# Mutating a nanobody against UPF0102 protein H7097_01055

The target is the bacterial UPF0102 protein H7097_01055.

Target sequence: MTTFTIGRQAEKVAAEYLRAKGYEILEQNYRTRFCEIDIIARKNKFLYFTEVKYRRSDAQGGGLEYITSKKLKQMAFAANTWLQERPAPRGYYLAAIEVGGSAFTVRNFIESLTI

Starting nanobody, numbered sequentially along the chain: QVQLQESGGGLVQAGGSLRLSCAASGSSLSLRSVGWYRQAPGKEREFVAGIRLLDYTNYADSVKGRFTISRDNAKNTVYLQMNSLKPEDTAVYYCAVLRLVGGNLKELDDDDYAYWGQGTQVTVSS

Predicted complex (target, then binder):
Amino acid sequence: MTTFTIGRQAEKVAAEYLRAKGYEILEQNYRTRFCEIDIIARKNKFLYFTEVKYRRSDAQGGGLEYITSKKLKQMAFAANTWLQERPAPRGYYLAAIEVGGSAFTVRNFIESLTI
Amino acid sequence: QVQLQESGGGLVQAGGSLRLSCAASGSSLSLRSVGWYRQAPGKEREFVAGIRLLDYTNYADSVKGRFTISRDNAKNTVYLQMNSLKPEDTAVYYCAVLRLVGGNLKELDDDDYAYWGQGTQVTVSS
């Protein structure tokens, strides 16, 4: 399975997970020349700009902790780009989902990334 | 525990300037959304200015062009530079750290704020 196919499957699983948790998926794979967002979801009046990370290994509890300040800044840039010319939501978060293993299991979901 | 300490308030004549500071201990402000709010006697608390991740800023219409919010990550401090002050700017000014990255700051509930400062009085005499 290629890196591209693994990424698509991980994003599919992450979107299904979010729907099961009551999120509405607004958009997947948003891309511009300068940024991208894997999943944009909504629950109530809040938006969740979500990064999907795939990990092959079984390491628990460490999959999302190394999302760096650089990555958070990239996600914030992408979120603000998507929000241009749209009404401001009540609030928005930067989120992450770790999918892992050959079974593509959701191992962690952080609804609000902070450092 | 996280604490926010405002400073820099005081009495100033109309047309003057003040710089408010919001210094944090117990948590970094560098990747947090921080807002300045004010409450005049007999009025509801209102949004003044906010700074978010990547230093995106928002201002209330009443202060736009006169006030500037900024962040110094090395000092873990957010500032509000207030120029061309008017008597209508007289209020207690509060800083707050938000739970969220951004959004419609005038429609936030109490649960949307993580921490509040104690407030600092700004009085603008005519």

All structures and outcomes here are computed, and each verdict rests on a predicted interface rather than a laboratory measurement.

## Round 1

The binder's L100, in CDR3, rests against target Y93. What does L100F do?

Prediction: The ranking holds about level, so leucine stays. The ring reaches target F46 and G91 as well as Y93, but wider contact alone brings no gain.

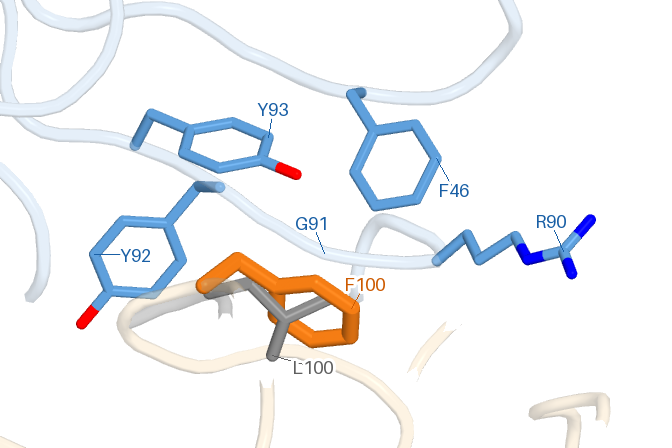
L100F near target F46, G91 and Y93, with the old side chain gray, the new one orange and target residues blue. Dashes in these pictures mark polar contacts in a single prediction; a bond that most other predictions lack is treated as absent in the text.

## Round 2

In CDR1, the binder's L31 touches S69 on a target helix. How does L31K fare?

Prediction: It ranks worse and is dropped. No reliable pose emerges, though a positive charge might be unwelcome near target K73.

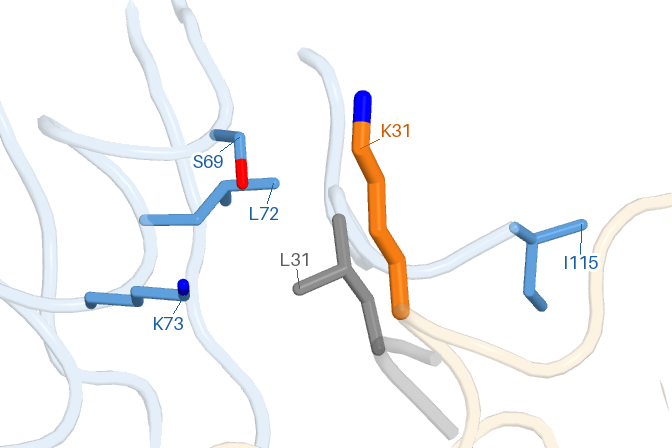
L31K with target S69, L72 and K73.

## Round 3

The binder's Y56 (CDR2) lies against target N80, while its Y113 (CDR3) has no steady contact. What follows from Y56N with Y113A?

Prediction: The pair ranks better and becomes the running best. N56 only grazes N80, and A113 stays off the target. Binder E107 now meets target R90, while binder L53 leaves A76. These shifts do not explain the gain, and neither mutation can be credited alone.

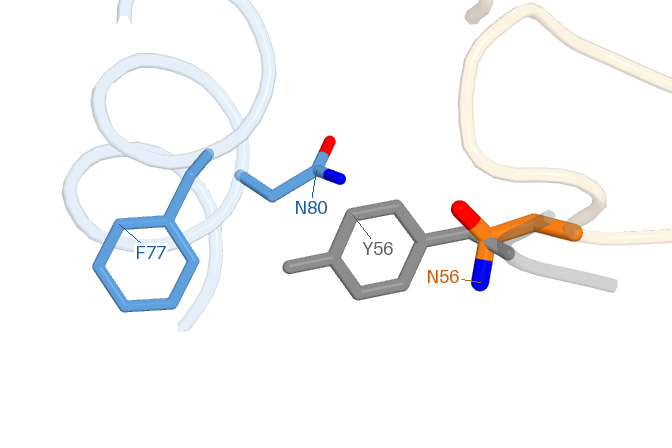
Y56N beside target F77 and N80.

## Round 4

The binder's G102, in CDR3, forms a backbone hydrogen bond with the backbone of target Y92. What is the effect of G102D?

Prediction: The effect is strongly negative, and glycine stays. The complex cannot be placed with confidence. Pairing with this target strand may require glycine's small size or its backbone freedom.

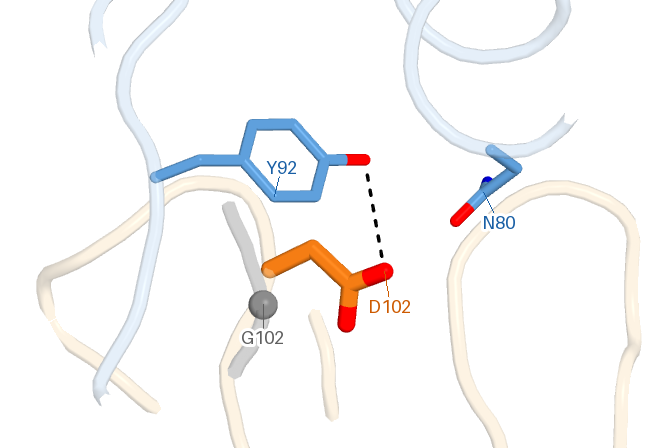
G102D with target N80 and Y92.

## Round 5

In CDR2, the binder's L54 sits against target K73, A76 and F77. How does L54Y compare?

Prediction: It is far inferior by the score and is discarded. No dependable pose results. Leucine probably fits a shallow patch on this helix where a long ring with a polar tip does not.

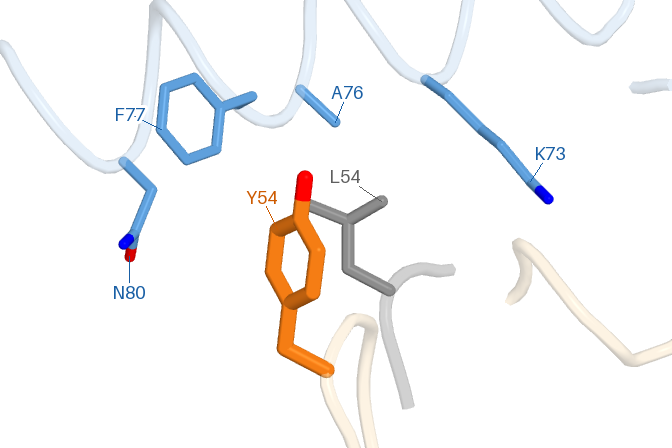
L54Y among target K73, A76, F77 and N80.

## Round 6

The binder's R99, in CDR3, touches target I115 and has a backbone hydrogen bond to target S112. What happens with R99V?

Prediction: The design ranks worse, so arginine remains. Valine keeps I115 but loses the hydrogen bond. Binder V101 also slips off target Y93, and binder E107 off R90, suggesting that arginine helps position the loop.

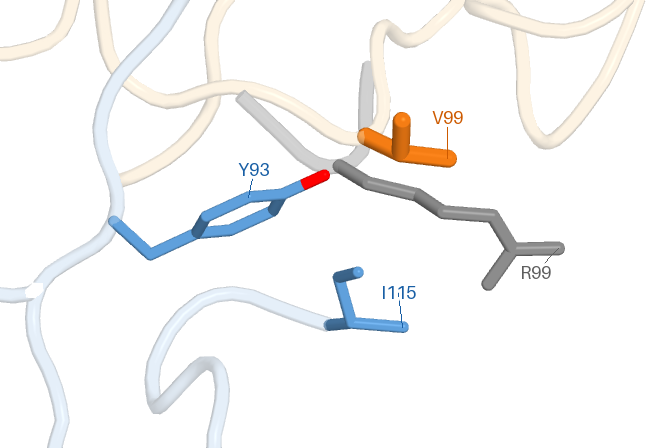
R99V near target Y93 and I115.

## Round 7

The binder's L100 still leans on target Y93. What does L100P bring?

Prediction: The effect is positive, and P100 joins the running best. Proline contacts target F46, G91 and Y93, while binder E107 loses its packing on R90. Phenylalanine reached the same residues without benefit, so the gain may come from proline holding the backbone in a suitable shape.

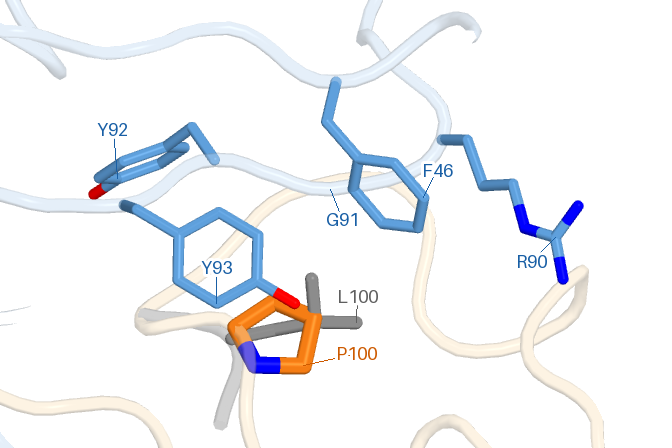
L100P against target F46, G91 and Y93.

## Round 8

The binder's L31 contacts target S69, and its L98, in CDR3, has no lasting contact. How do L31I and L98F fare together?

Prediction: They rank far worse, and neither is kept. The pose is too uncertain to interpret, and either mutation, or both, could be responsible.

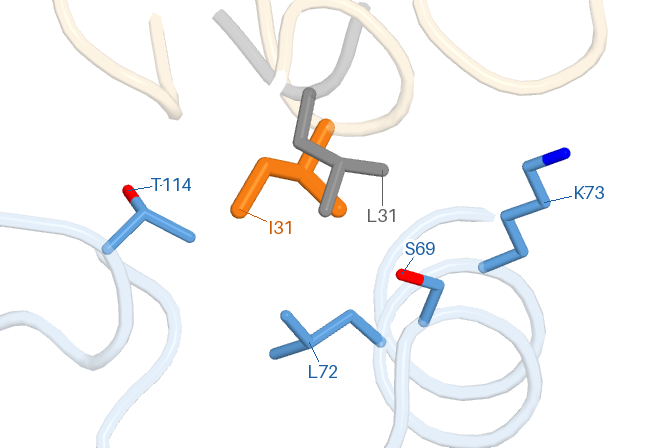
L31I with target S69, L72, K73 and T114.

## Round 9

The binder's G102 pairs with the backbone of target Y92. What about G102R?

Prediction: The score falls steeply, and the running best stands. Again no trustworthy pose appears. With both charges faring badly, the sign of the charge is unlikely to be the problem.

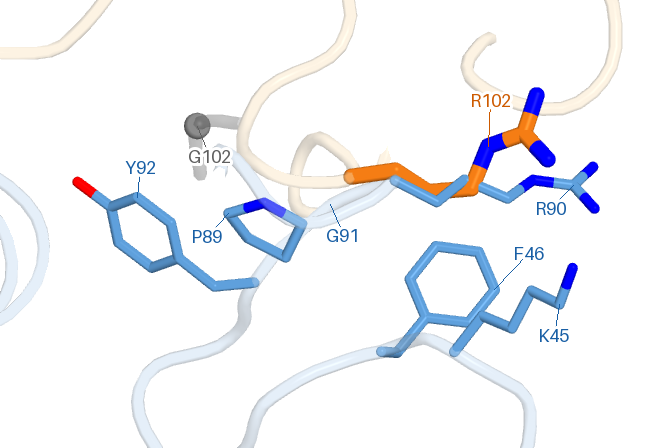
G102R laid onto the earlier design's pose, near target F46, R90, G91 and Y92.

## Round 10

In CDR3, the binder's N104 makes backbone hydrogen bonds with target P89 and R90. What does N104F change?

Prediction: The variant is far inferior by the score and is set aside. F104 rests on target A88, and the hydrogen bonds are gone. The bulky ring seems to pull the backbone away from this target loop.

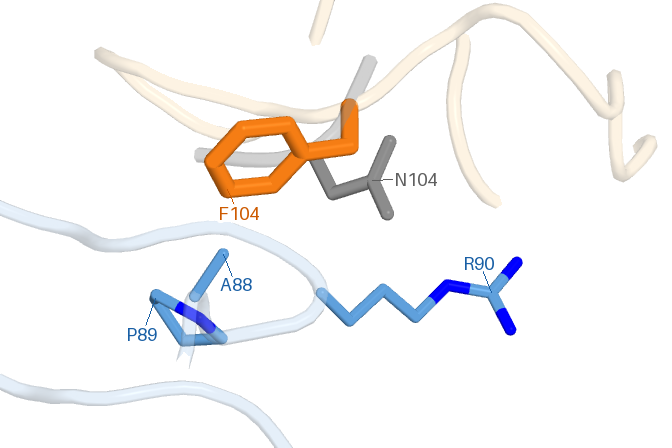
N104F beside target A88, P89 and R90.

## Round 11

The binder's D112, in CDR3, forms a salt bridge with target R90. What comes of D112Q?

Prediction: It ranks far worse, so aspartate stays. Glutamine touches target F46 and hydrogen-bonds to the R90 backbone, and binder D111 meets R90. However, the salt bridge disappears, binder L31 leaves target S69, and binder L54 leaves K73 and A76. The longer, neutral side chain may shift how the whole nanobody sits.

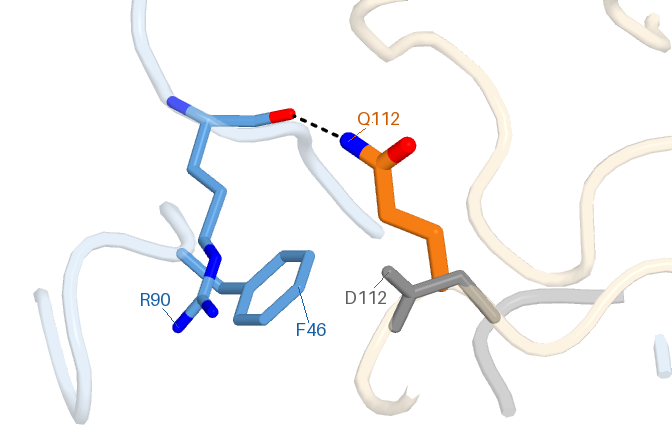
D112Q with target F46 and R90.

## Round 12

Binder D109, also in CDR3, has its own salt bridge to target R90. How does D109P perform?

Prediction: The effect is sharply negative, and the mutation is dropped. P109 makes no steady contact, binder N104 loses its backbone bond to R90, and binder L31 comes off target S69. Lost charge, a distorted loop or both could account for this.

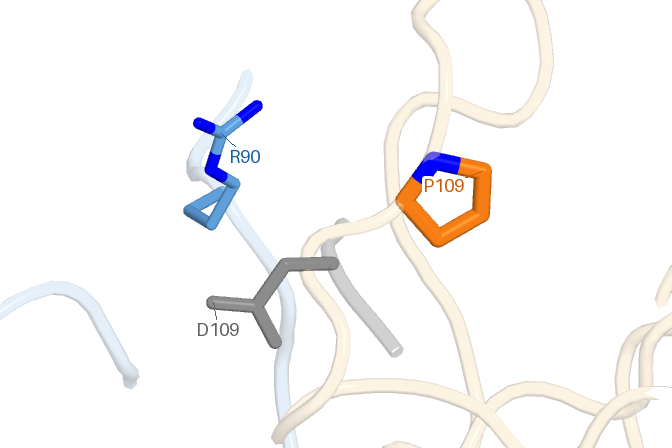
D109P near target R90.

## Round 13

The binder's G102 remains hydrogen-bonded to target Y92, backbone to backbone. What does G102T do?

Prediction: It ranks far worse, leaving glycine in place. Even this modest, uncharged residue yields no credible pose, which supports a need for glycine itself.

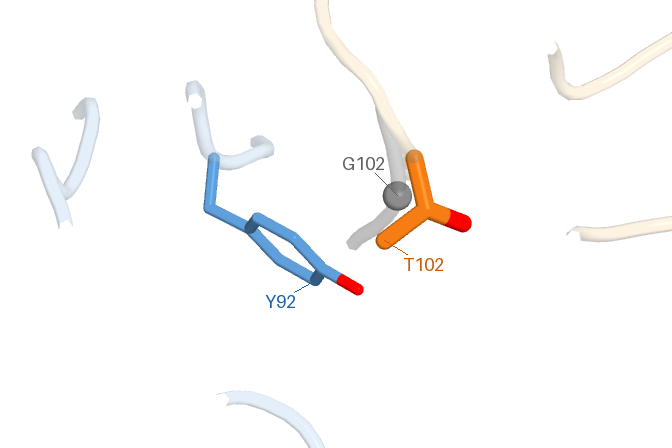
G102T next to target Y92.

## Round 14

The binder's E107, in CDR3, only brushes target R90. What is the result of E107D?

Prediction: The design is superior by the score and becomes the running best. D107 still hardly meets R90, so the benefit is probably indirect. Binder L31 and L53 gain target K73, and binder D112 now rests on F46 in place of its salt bridge. Binder R99 lets go of target I115, and binder N104 loses its backbone bond to R90.

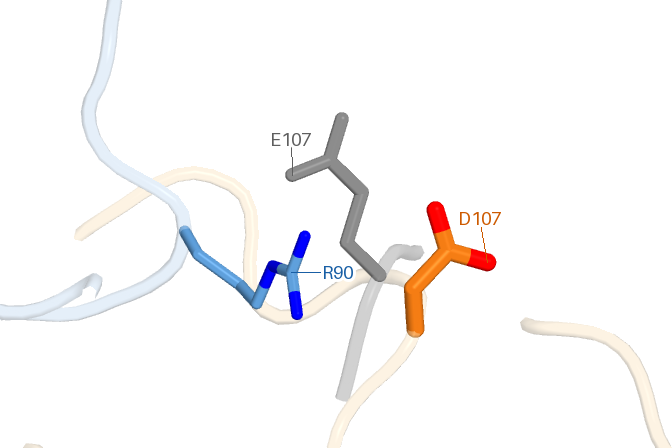
E107D near target R90.

## Round 15

Binder N104 now bonds to the backbone of target P89 and leans on R90, while binder D112 touches F46. How do N104D and D112E fare together?

Prediction: The pair ranks far worse and is not adopted. D104 only skims P89 and R90, and E112 has no steady contact. Binder L108 leaves target F46, although binder L53 regains A76. This round alone cannot separate the two mutations.

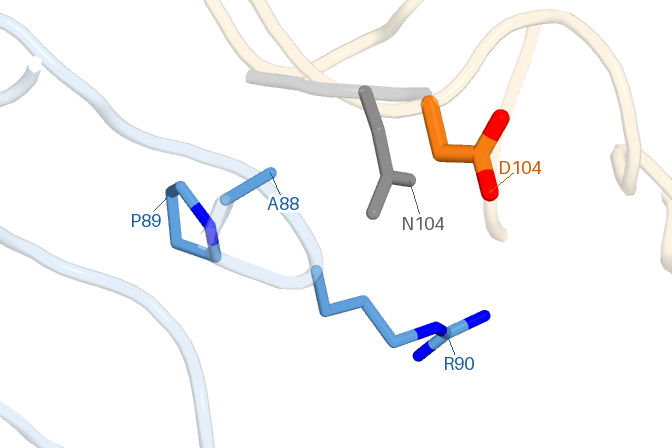
N104D with target A88, P89 and R90.

## Round 16

With binder D112 against target F46, what does D112E do by itself?

Prediction: The effect is strongly negative, so D112 remains. E112 loses steady contact, and binder N104 and L108 stop packing on target R90. The charge is unchanged, so the extra length probably disturbs the loop in this setting. This mutation alone could explain round 15.

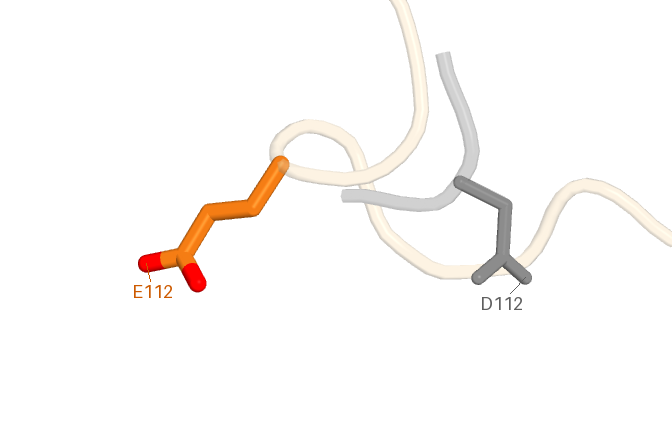
D112E with the old binder laid onto the new pose and no target residue close enough to draw.

## Round 17

Binder N104 holds the backbone of target P89 and touches R90. What does N104D do alone?

Prediction: The score is essentially unchanged, and asparagine is retained. D104 keeps the P89 bond but no longer packs on R90. Preserving the backbone pairing with a similarly sized residue appears to be enough.

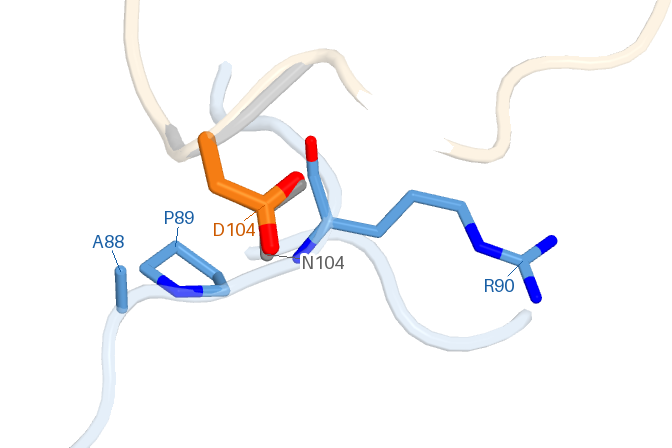
N104D alongside target A88, P89 and R90.

## Round 18

The binder's R32, in CDR1, lightly touches target T114 and I115, and its D112 rests on F46. What happens when R32K accompanies D112E?

Prediction: The pair ranks about the same, so the running best is unchanged. K32 settles against I115, while E112 touches F46 and forms a salt bridge with target R90. Since D112E alone fared far worse, R32K appears to compensate, perhaps by adjusting the pose.

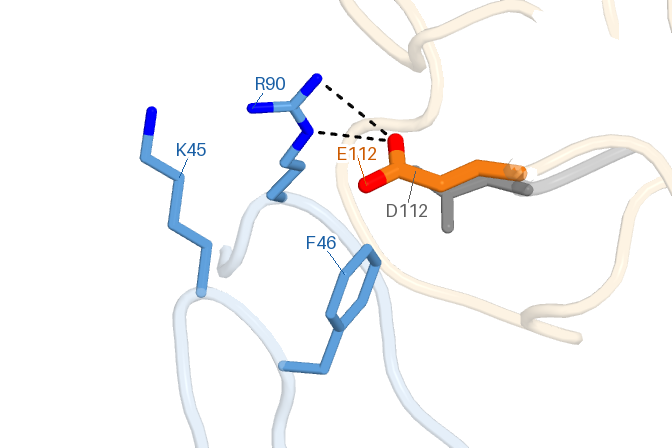
D112E with target K45, F46 and R90.

## The final design

The overall best comes from round 14 and carries Y56N, L100P, E107D and Y113A. It ranks far better than the start, and its predicted interface is confident.

Final sequence: QVQLQESGGGLVQAGGSLRLSCAASGSSLSLRSVGWYRQAPGKEREFVAGIRLLDNTNYADSVKGRFTISRDNAKNTVYLQMNSLKPEDTAVYYCAVLRPVGGNLKDLDDDDAAYWGQGTQVTVSS

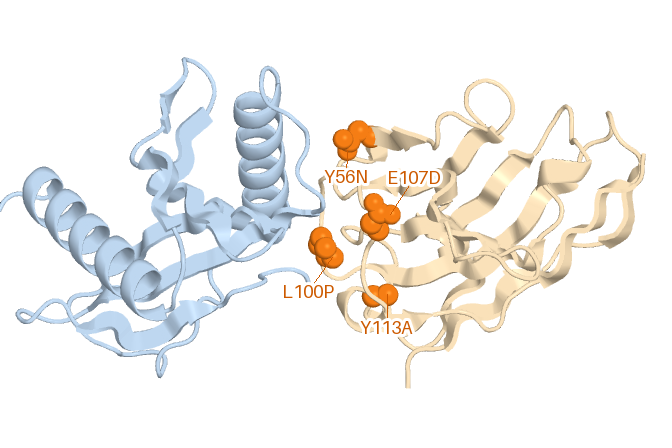
The final complex, with the target pale blue, the binder pale orange and side chains that differ from the start as orange spheres.

## What does this target want from a binder?

The predictions favor a CDR3 that pairs its backbone with the target from P89 to Y92, through binder V101, G102, N104 and L105. Position 102 prefers glycine, and 104 accepts asparagine or aspartate. Proline at 100 suits target F46, G91 and Y93, while the nonpolar V101 covers Y92, L94 and T114. Arginine is favored over valine at 99.

Around target F46 and R90, the modelled interface uses binder L108 and does well with aspartates at 107, 109 and 112, though the final design does not rely on steady salt bridges. On the target helix, binder leucines 31, 53 and 54 together cover S69, K73, A76 and F77.

The predictions argue against a side chain at binder position 102, lysine at 31, tyrosine at 54, phenylalanine at 104 and proline at 109. At 112, they disfavor glutamine, and glutamate was tolerated only alongside R32K.